Designing a minibinder against L-threonylcarbamoyladenylate synthase

The target is L-threonylcarbamoyladenylate synthase from unclassified Flavobacteriaceae, possibly a single domain of it.

Target sequence: MVLQNSLDVLSRSGVILFPSDTVLGLGCDATNQDAVNSIFLIKNRPQEKSLIALVAELEMLTTYVETIPQSVHEILKGNRSPTTIVYPKAKGIAPMAMAEDGSMAFRIPRSGFALDLVKSFGKPIIATSANLSGEPIPENESRVNRRILEQVDYVVPLKSDTYPVKPSRIIQLTIDGKTKTIRP

Starting binder: MSEEERLLLALLRRMYRAYKRAGRDGEEFFEAAVRALRRFARRNRGYYFDDRELERILARFLARIEAEF

Modelled complex:
């Protein structure tokens, strides 16, 4: 019921508050322009860098990036911490979700509600922290700014009293196929 | 202009650049901007435009944005 409610909201251009695989997040269909625009309105500040989208696995990702170099497979095979990878050119993603240069950040959740959600939805899901720009990442629902709670279309029932506040590390793929750590 | 108006203009500028980069036409951008601003007005009680006023404001912002390019 919670999963189906979340899928219904995503399918109608809606925004959810949900437990991502890292922090409490705002989510929407990453391919849906109206939904992505709503994320920017809710967060109250346009940004130049891309949003982050969740995908269920590398196979899903092949639809949305031009290439997946072997270095990505190596990073993900040995990795135990949440890792976001910035790909140099995305396709099929809402224009507002990408950076100005067309790059786009993706992450594969390892387990939990976020993985179940993106797997069931079958398309990338935006995941951005559930705070207004300049405010701390909330550790629980009571710390989420009321303006955000009033503007989301669905709040996924949260099972824990406390959620992580450390976002994923970010690794950028350079044009020559090498990697650069942007956020440890 | 007000803080809210500055934020809306910044959003419209970012949307415009993103749409141009993606090769989408101006009518598609305008329709998306109208939908975004109507959603914003519905969710923010102190911020109200009727449909005709909203469209006039968007046309004015679009003209301003296009003059920048």
């Amino acid at each position: 019921m919670v999963l189906q409610n979340s899928l219904d909201v995503l399918s109608r251009s809606g925004v959810i508050l949900f437990p991502s695989d890292t922090v409490l997040g705002l989510g929407c269909d990453a391919t849906n322009q109206d939904a992505v625009n709503s994320i920017f309105l809710i967060k109250n500040r346009p940004q130049e860098k891309s949003l982050i989208a969740l995908v269920a696995e590398l196979e899903m990702l092949t639809t949305y990036v031009e290439t997946i170099p072997q270095s990505v497979h190596e990073i993900l095979k040995g990795n135990r911490s949440p890792t976001t990878i910035v790909y140099p050119k995305a396709k099929g993603i809402a224009p507002m979700a990408m950076a100005e240069d067309g790059s786009m950040a993706f992450r594969i959740p390892r387990s939990g509600f976020a993985l179940d959600l993106v797997k069931s939805f079958g398309k990338p899901i935006i995941a951005t922290s559930a705070n207004l720009s300049g405010e701390p990442i909330p550790e629980n629902e009571s710390r989420v700014n009321r303006r955000i709670l009033e503007q989301v279309d669905y709040v996924v029932p949260l099972k824990s009293d406390t959620y992580p506040v450390k976002p994923s590390r970010i690794i950028q793929l350079t044009i020559d196929g090498k990697t650069k750590t942007i956020r440890p | 202009m007000s803080e809210e108006e500055r934020l809306l203009l910044a959003l419209l500028r970012r949307m415009y650049r993103a749409y141009k980069r993606a090769g989408r036409d101006g009518e598609e951008f305008f329709e998306a901007a109208v939908r975004a601003l109507r959603r914003f007005a519905r969710r923010n009680r102190g911020y109200y435009f009727d449909d005709r006023e909203l469209e006039r404001i968007l046309a004015r912002f679009l003209a301003r944005i296009e003059a920048e390019f």

All structures and binding effects described here are predicted by computation rather than measured.

Trial 1. With p.Met15Glu, the binder is predicted to bind much more weakly than the starting design, which remains the baseline. Met15, in the binder's first helix, rests against target Asn37 and Met96. The variant cannot be placed reliably, but burying a charge beside a methionine is probably costly.

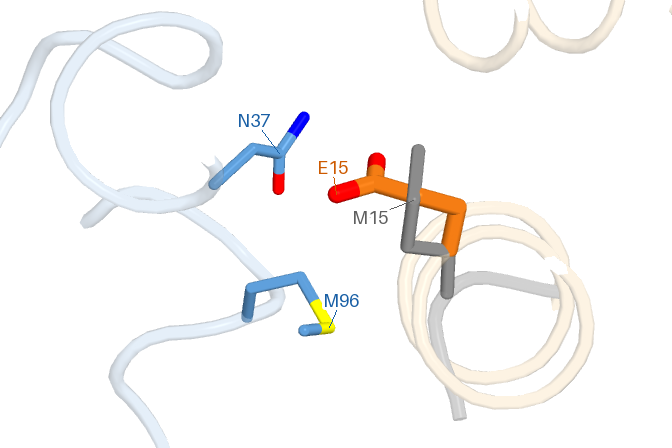
Close-up of p.Met15Glu, laid onto the earlier design's pose near target Asn37 and Met96, with the old side chain gray, the new one orange and target residues blue. Each close-up shows one of several predicted models, with close polar atoms joined by dashes; a bond that most other predictions lack is treated as absent in the text.

Trial 2. The mutations p.Tyr19Glu, p.Arg21Lys and p.Phe40Ala are together predicted to bind worse and are dropped. In the baseline, Tyr19 hydrogen-bonds to target Gln33, Arg21 to the backbone of target Ala99 and Glu100, and Phe40 leans on target Leu41. The variant's pose is uncertain, and losing any of these could contribute.

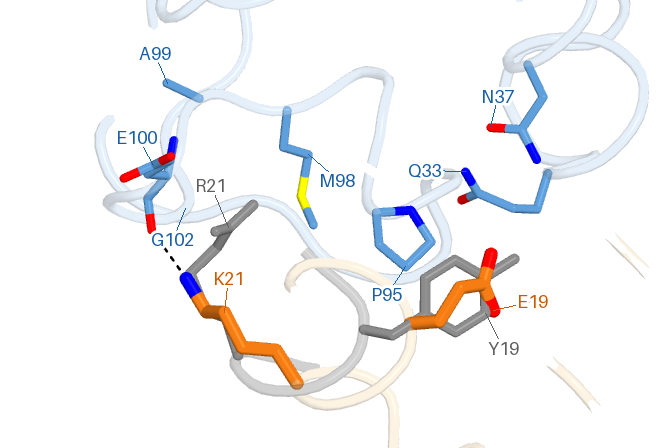
Close-up of p.Arg21Lys and p.Tyr19Glu with target residues including Gln33, Ala99 and Glu100.

Trial 3. Combining p.Leu7Phe and p.Met15Leu gives a design predicted to bind more tightly, and it becomes the baseline. Leu7 reaches only target Asn44, whereas the broader phenylalanine ring also covers Leu41, Arg45 and Pro46. Leu15 stays against target Met96 and trades Asn37 for Gln33. The ring's wider coverage is a plausible cause, although neither mutation is tested alone.

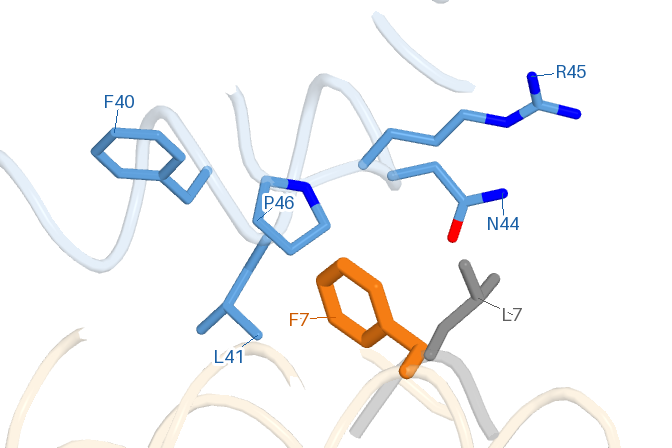
Close-up of p.Leu7Phe with target Phe40, Leu41, Asn44, Arg45 and Pro46.

Trial 4. The single mutation p.Ala32Ile is predicted to bind better and is carried forward. In the binder's second helix, Ala32 only grazes target Asn37, while isoleucine settles against target Gln33. The larger branched side chain probably fills spare room, since even a polar residue such as glutamine offers carbon atoms to pack against.

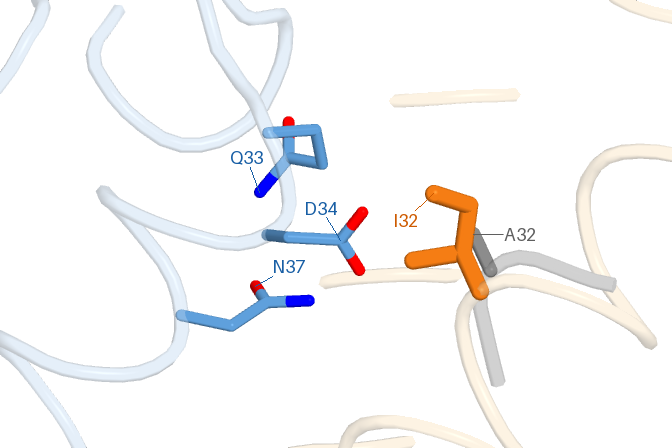
Close-up of p.Ala32Ile with target Gln33, Asp34 and Asn37.

Trial 5. A variant carrying p.Arg21Ile, p.Ile32Ser and p.Arg43Val is predicted to bind far worse, so the baseline stands. Isoleucine cannot reproduce the hydrogen bonds from Arg21 to the backbone of target Pro95, Ala99 and Glu100. Ser32 exchanges packing on target Gln33 for a hydrogen bond to Asn37. Val43 still touches target Gln151 but gives up the salt bridge to Asp153, which binder Arg39 takes over. The new polar contacts apparently do not cover the losses.

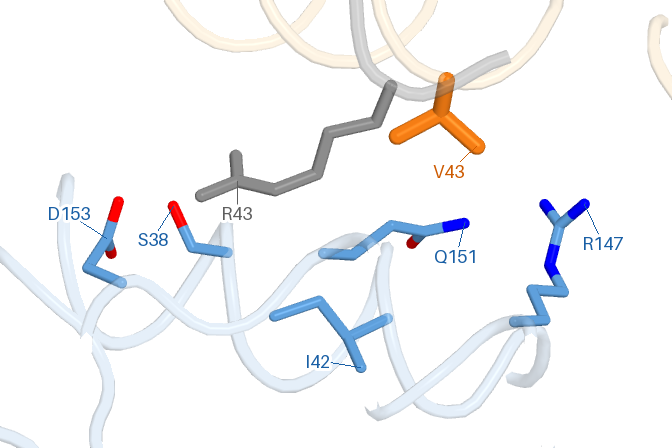
Close-up of p.Arg43Val with target residues including Ile42, Gln151 and Asp153.

Trial 6. With p.Glu3Arg, p.Phe7Tyr and p.Ala18Ile, the prediction is for much weaker binding, and none is kept. Position 3 stays clear of the target. Tyr7 retains the ring's packing and adds hydrogen bonds to the backbone of target Phe40 and Arg45, while Ile18 extends from target Pro95 to Met96. Meanwhile, binder Arg14 loses its packing on target Gln47 and Glu48 and its bond to the Met96 backbone. Added bulk may be displacing this arginine.

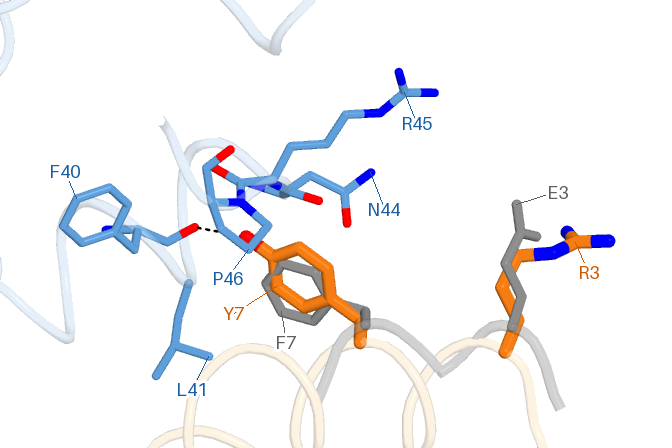
Close-up of p.Phe7Tyr and p.Glu3Arg with target Phe40, Leu41, Asn44, Arg45 and Pro46.

Trial 7. On its own, p.Leu15Phe is predicted to bind far more weakly, and leucine stays. Both side chains touch target Gln33 and Met96, but binder Arg21 loses its hydrogen bond to the target Ala99 backbone. That small difference hardly explains so large a drop; the rigid ring may be too bulky here.

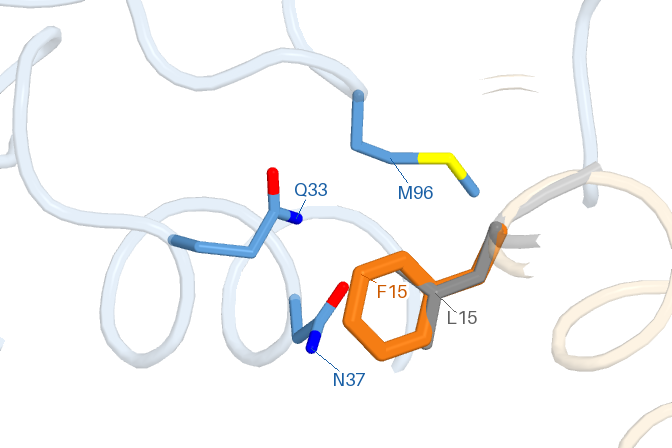
Close-up of p.Leu15Phe with target Gln33, Asn37 and Met96.

Trial 8. Together, p.Ala36Leu, p.Arg39Ile and p.Phe40His are predicted to bind more tightly, giving a new baseline. Leu36 keeps alanine's contact with target Asn37 and also reaches Leu41. Ile39 gives up arginine's hydrogen bond to target Ser38 to lie against Leu41, which His40 touches as phenylalanine did. Enclosing this leucine in nonpolar side chains probably helps, though the separate contributions are unknown.

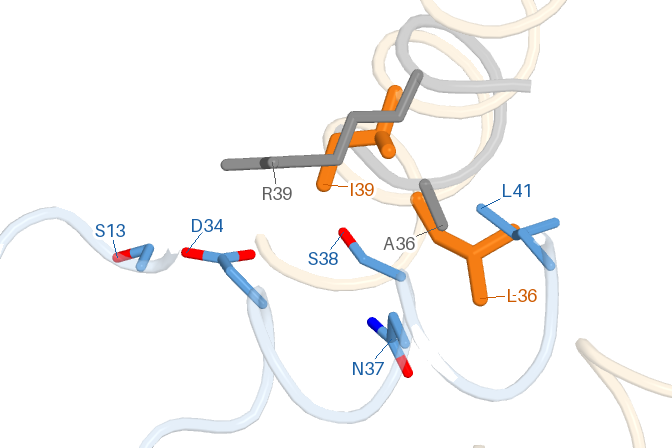
Close-up of p.Arg39Ile and p.Ala36Leu with target residues including Asn37, Ser38 and Leu41.

Trial 9. The set p.Arg17Glu, p.Ile32Phe and p.Phe61Met is predicted to bind worse and is set aside. Arg17 forms a salt bridge with target Glu100, which glutamate cannot make and may repel. Phe32 meets target Gln33 and Asp34 just as isoleucine does, and position 61, in the third helix, remains off the interface. The charge reversal is the likeliest cause, but it is not isolated.

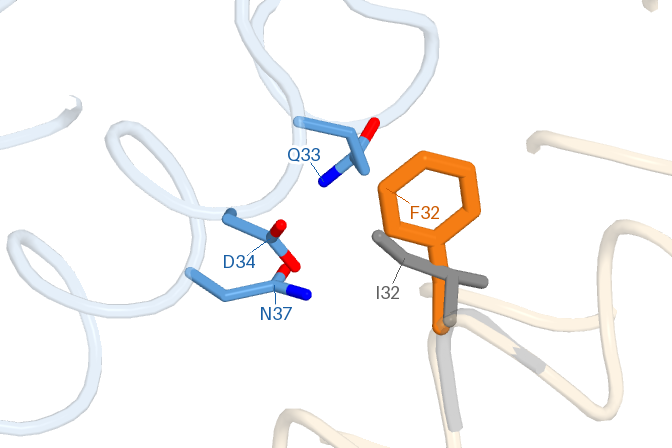
Close-up of p.Ile32Phe with target Gln33, Asp34 and Asn37.

Trial 10. Introducing p.Val34Ala, p.Arg56Glu and p.Leu62Glu leaves predicted binding essentially unchanged, and the baseline is retained. These positions, in the binder's second and third helices, make no lasting contact with the target before or after.

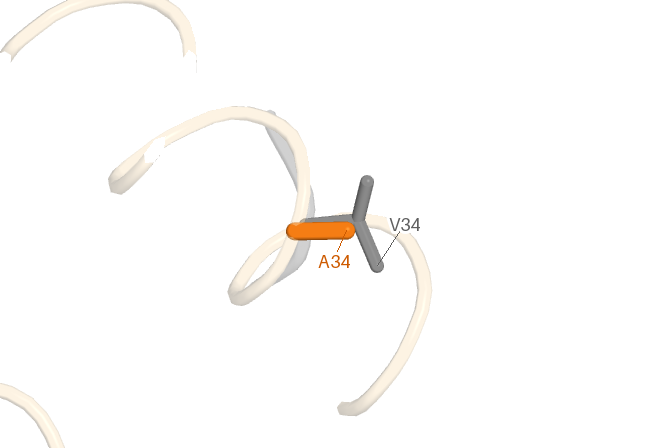
Close-up of p.Val34Ala, with no target residue near enough to draw.

Trial 11. With p.Glu31Asp, p.Ala41Ser and p.Glu55Ala, the design is predicted to bind about as well as the baseline, which stays. Neither the old nor the new side chains engage the target consistently, which fits the lack of effect.

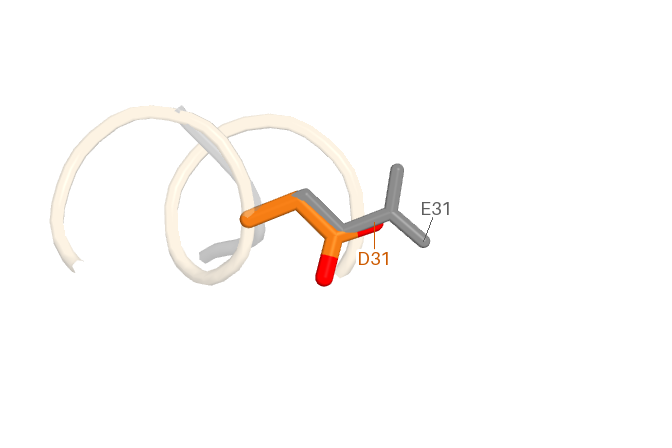
Close-up of p.Glu31Asp, with no target residue near enough to draw.

Trial 12. The combination p.Leu11Trp, p.Arg14Ser and p.Arg17Gln is predicted to bind much worse and is discarded. In the baseline, Leu11 nestles against target Phe40, Leu41 and Met96, Arg14 hydrogen-bonds to the backbone of target Gln47, Lys49, Met96 and Met98, and Arg17 pairs with target Glu100. No dependable pose emerges for the variant. Tryptophan may be too large, serine too short, and glutamine lacks the charge for a salt bridge.

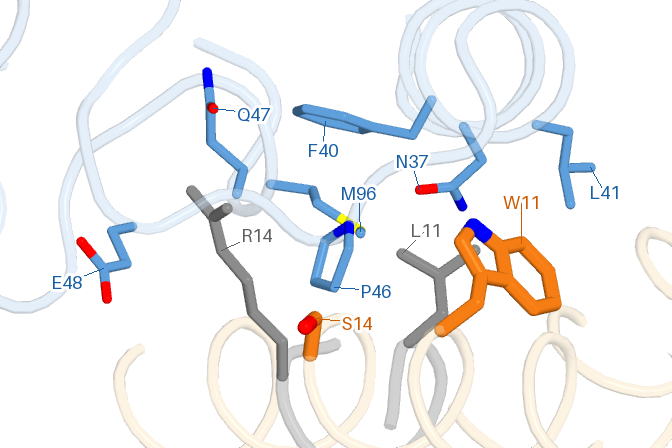
Close-up of p.Arg14Ser and p.Leu11Trp with target residues including Phe40, Leu41, Gln47 and Met96.

Trial 13. For p.Arg17Lys, p.Ala18Arg and p.Asn44Gln, predicted binding is far weaker, so the baseline holds. Lys17 only brushes target Glu100, losing the salt bridge. Arg18 reaches beyond alanine's contact with target Pro95 to form a salt bridge with Glu48 and a hydrogen bond to the Met98 backbone. Gln44, in a loop, gains hydrogen bonds to target Gln151 and the Leu41 backbone. However, the binder shifts, and its Arg14 loses contact with target Phe40 and bonds to the Lys49 and Met96 backbone. As in trial 6, a larger residue 18 accompanies a disturbed Arg14, suggesting crowding.

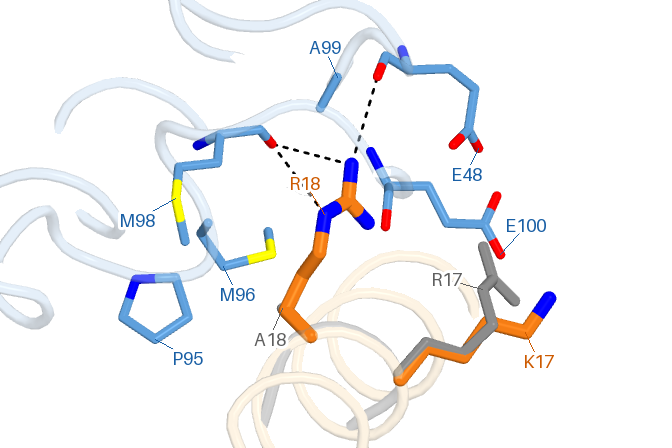
Close-up of p.Ala18Arg and p.Arg17Lys with target residues including Glu48, Pro95, Met98 and Glu100.

Trial 14. A design with p.Gly26Glu, p.Arg45Pro and p.Arg64Gln is predicted to bind better and becomes the baseline. None of these positions holds a contact with the target, although binder Leu11 now also touches target Pro46. The effect may be indirect, as glutamate suits a helix better than glycine and proline can stiffen a loop.

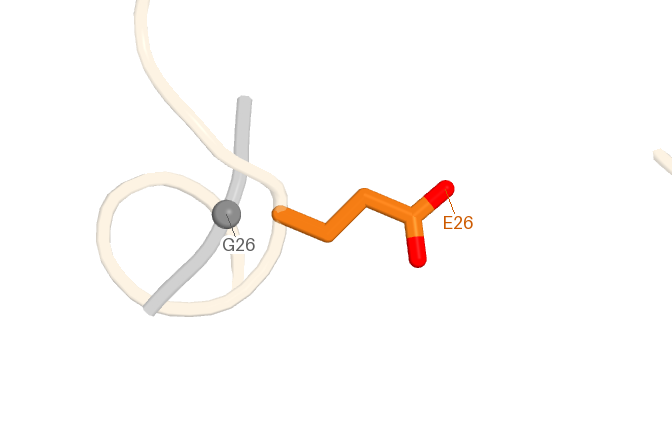
Close-up of p.Gly26Glu, with no target residue near enough to draw.

Trial 15. Adding p.Phe49Leu, p.Leu62Glu and p.Phe69Arg yields a binder predicted to bind more tightly, and all are kept. The old and new side chains lie off the interface, so contacts do not explain the gain. Trial 10 also included p.Leu62Glu without a net effect, but neither trial isolates it.

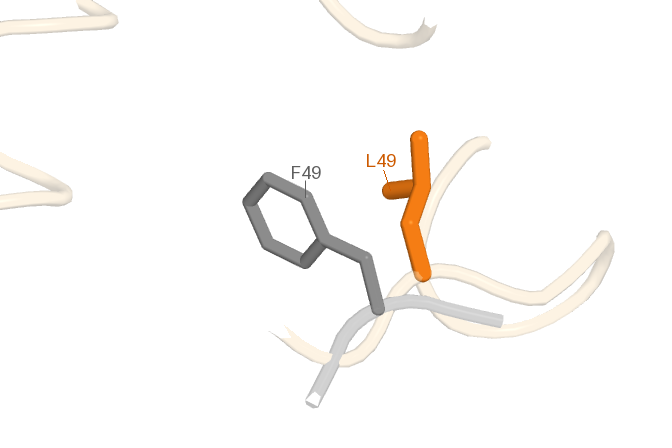
Close-up of p.Phe49Leu, with no target residue near enough to draw.

The best design carries the mutations of trials 3, 4, 8, 14 and 15. It is predicted to bind far more tightly than the starting binder, with a confidently modelled interface.

Final binder: MSEEERFLLALLRRLYRAYKRAGRDEEEFFEIAVRLLRIHARRNPGYYLDDRELERILARFEAQIEAER

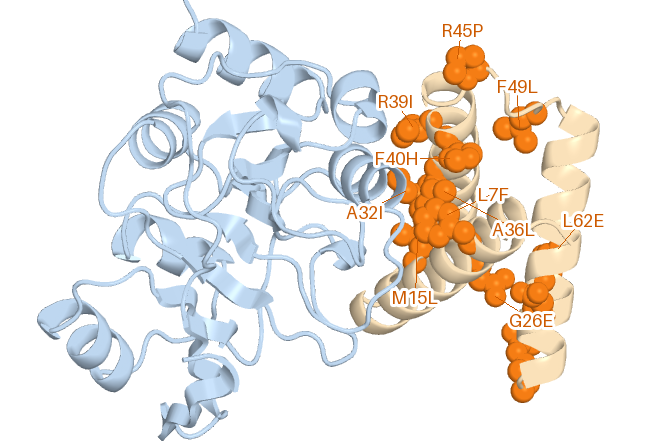
The final complex, with the target pale blue, the binder pale orange and side chains that differ from the start shown as orange spheres.

Against this target, the predictions favor closely fitting nonpolar side chains on the binder's first two helices. Phe7 covers target Leu41 and the Asn44 to Pro46 loop, Leu11 and Leu15 meet target Met96, and Ile32 rests on target Gln33 and Asp34. Leu36 and Ile39 join His40 around target Leu41, while Ala18, Tyr19 and Ala22 lie against target Pro95. The favored designs also keep long, positively charged side chains: Arg14 and Arg21 bond to the backbone of target loops, while Arg17, Arg35 and Arg43 pair with target Glu100, Asp34 and Asp153, respectively.

The clearest changes to avoid are glutamate and phenylalanine at binder position 15, each unfavorable alone. Combined mutations also argue, less directly, against enlarging Ala18 or replacing Arg14, Arg17, Arg21 or Arg43. Extra hydrogen bonds are not enough to improve predicted binding in variants where Arg14 loses its hold.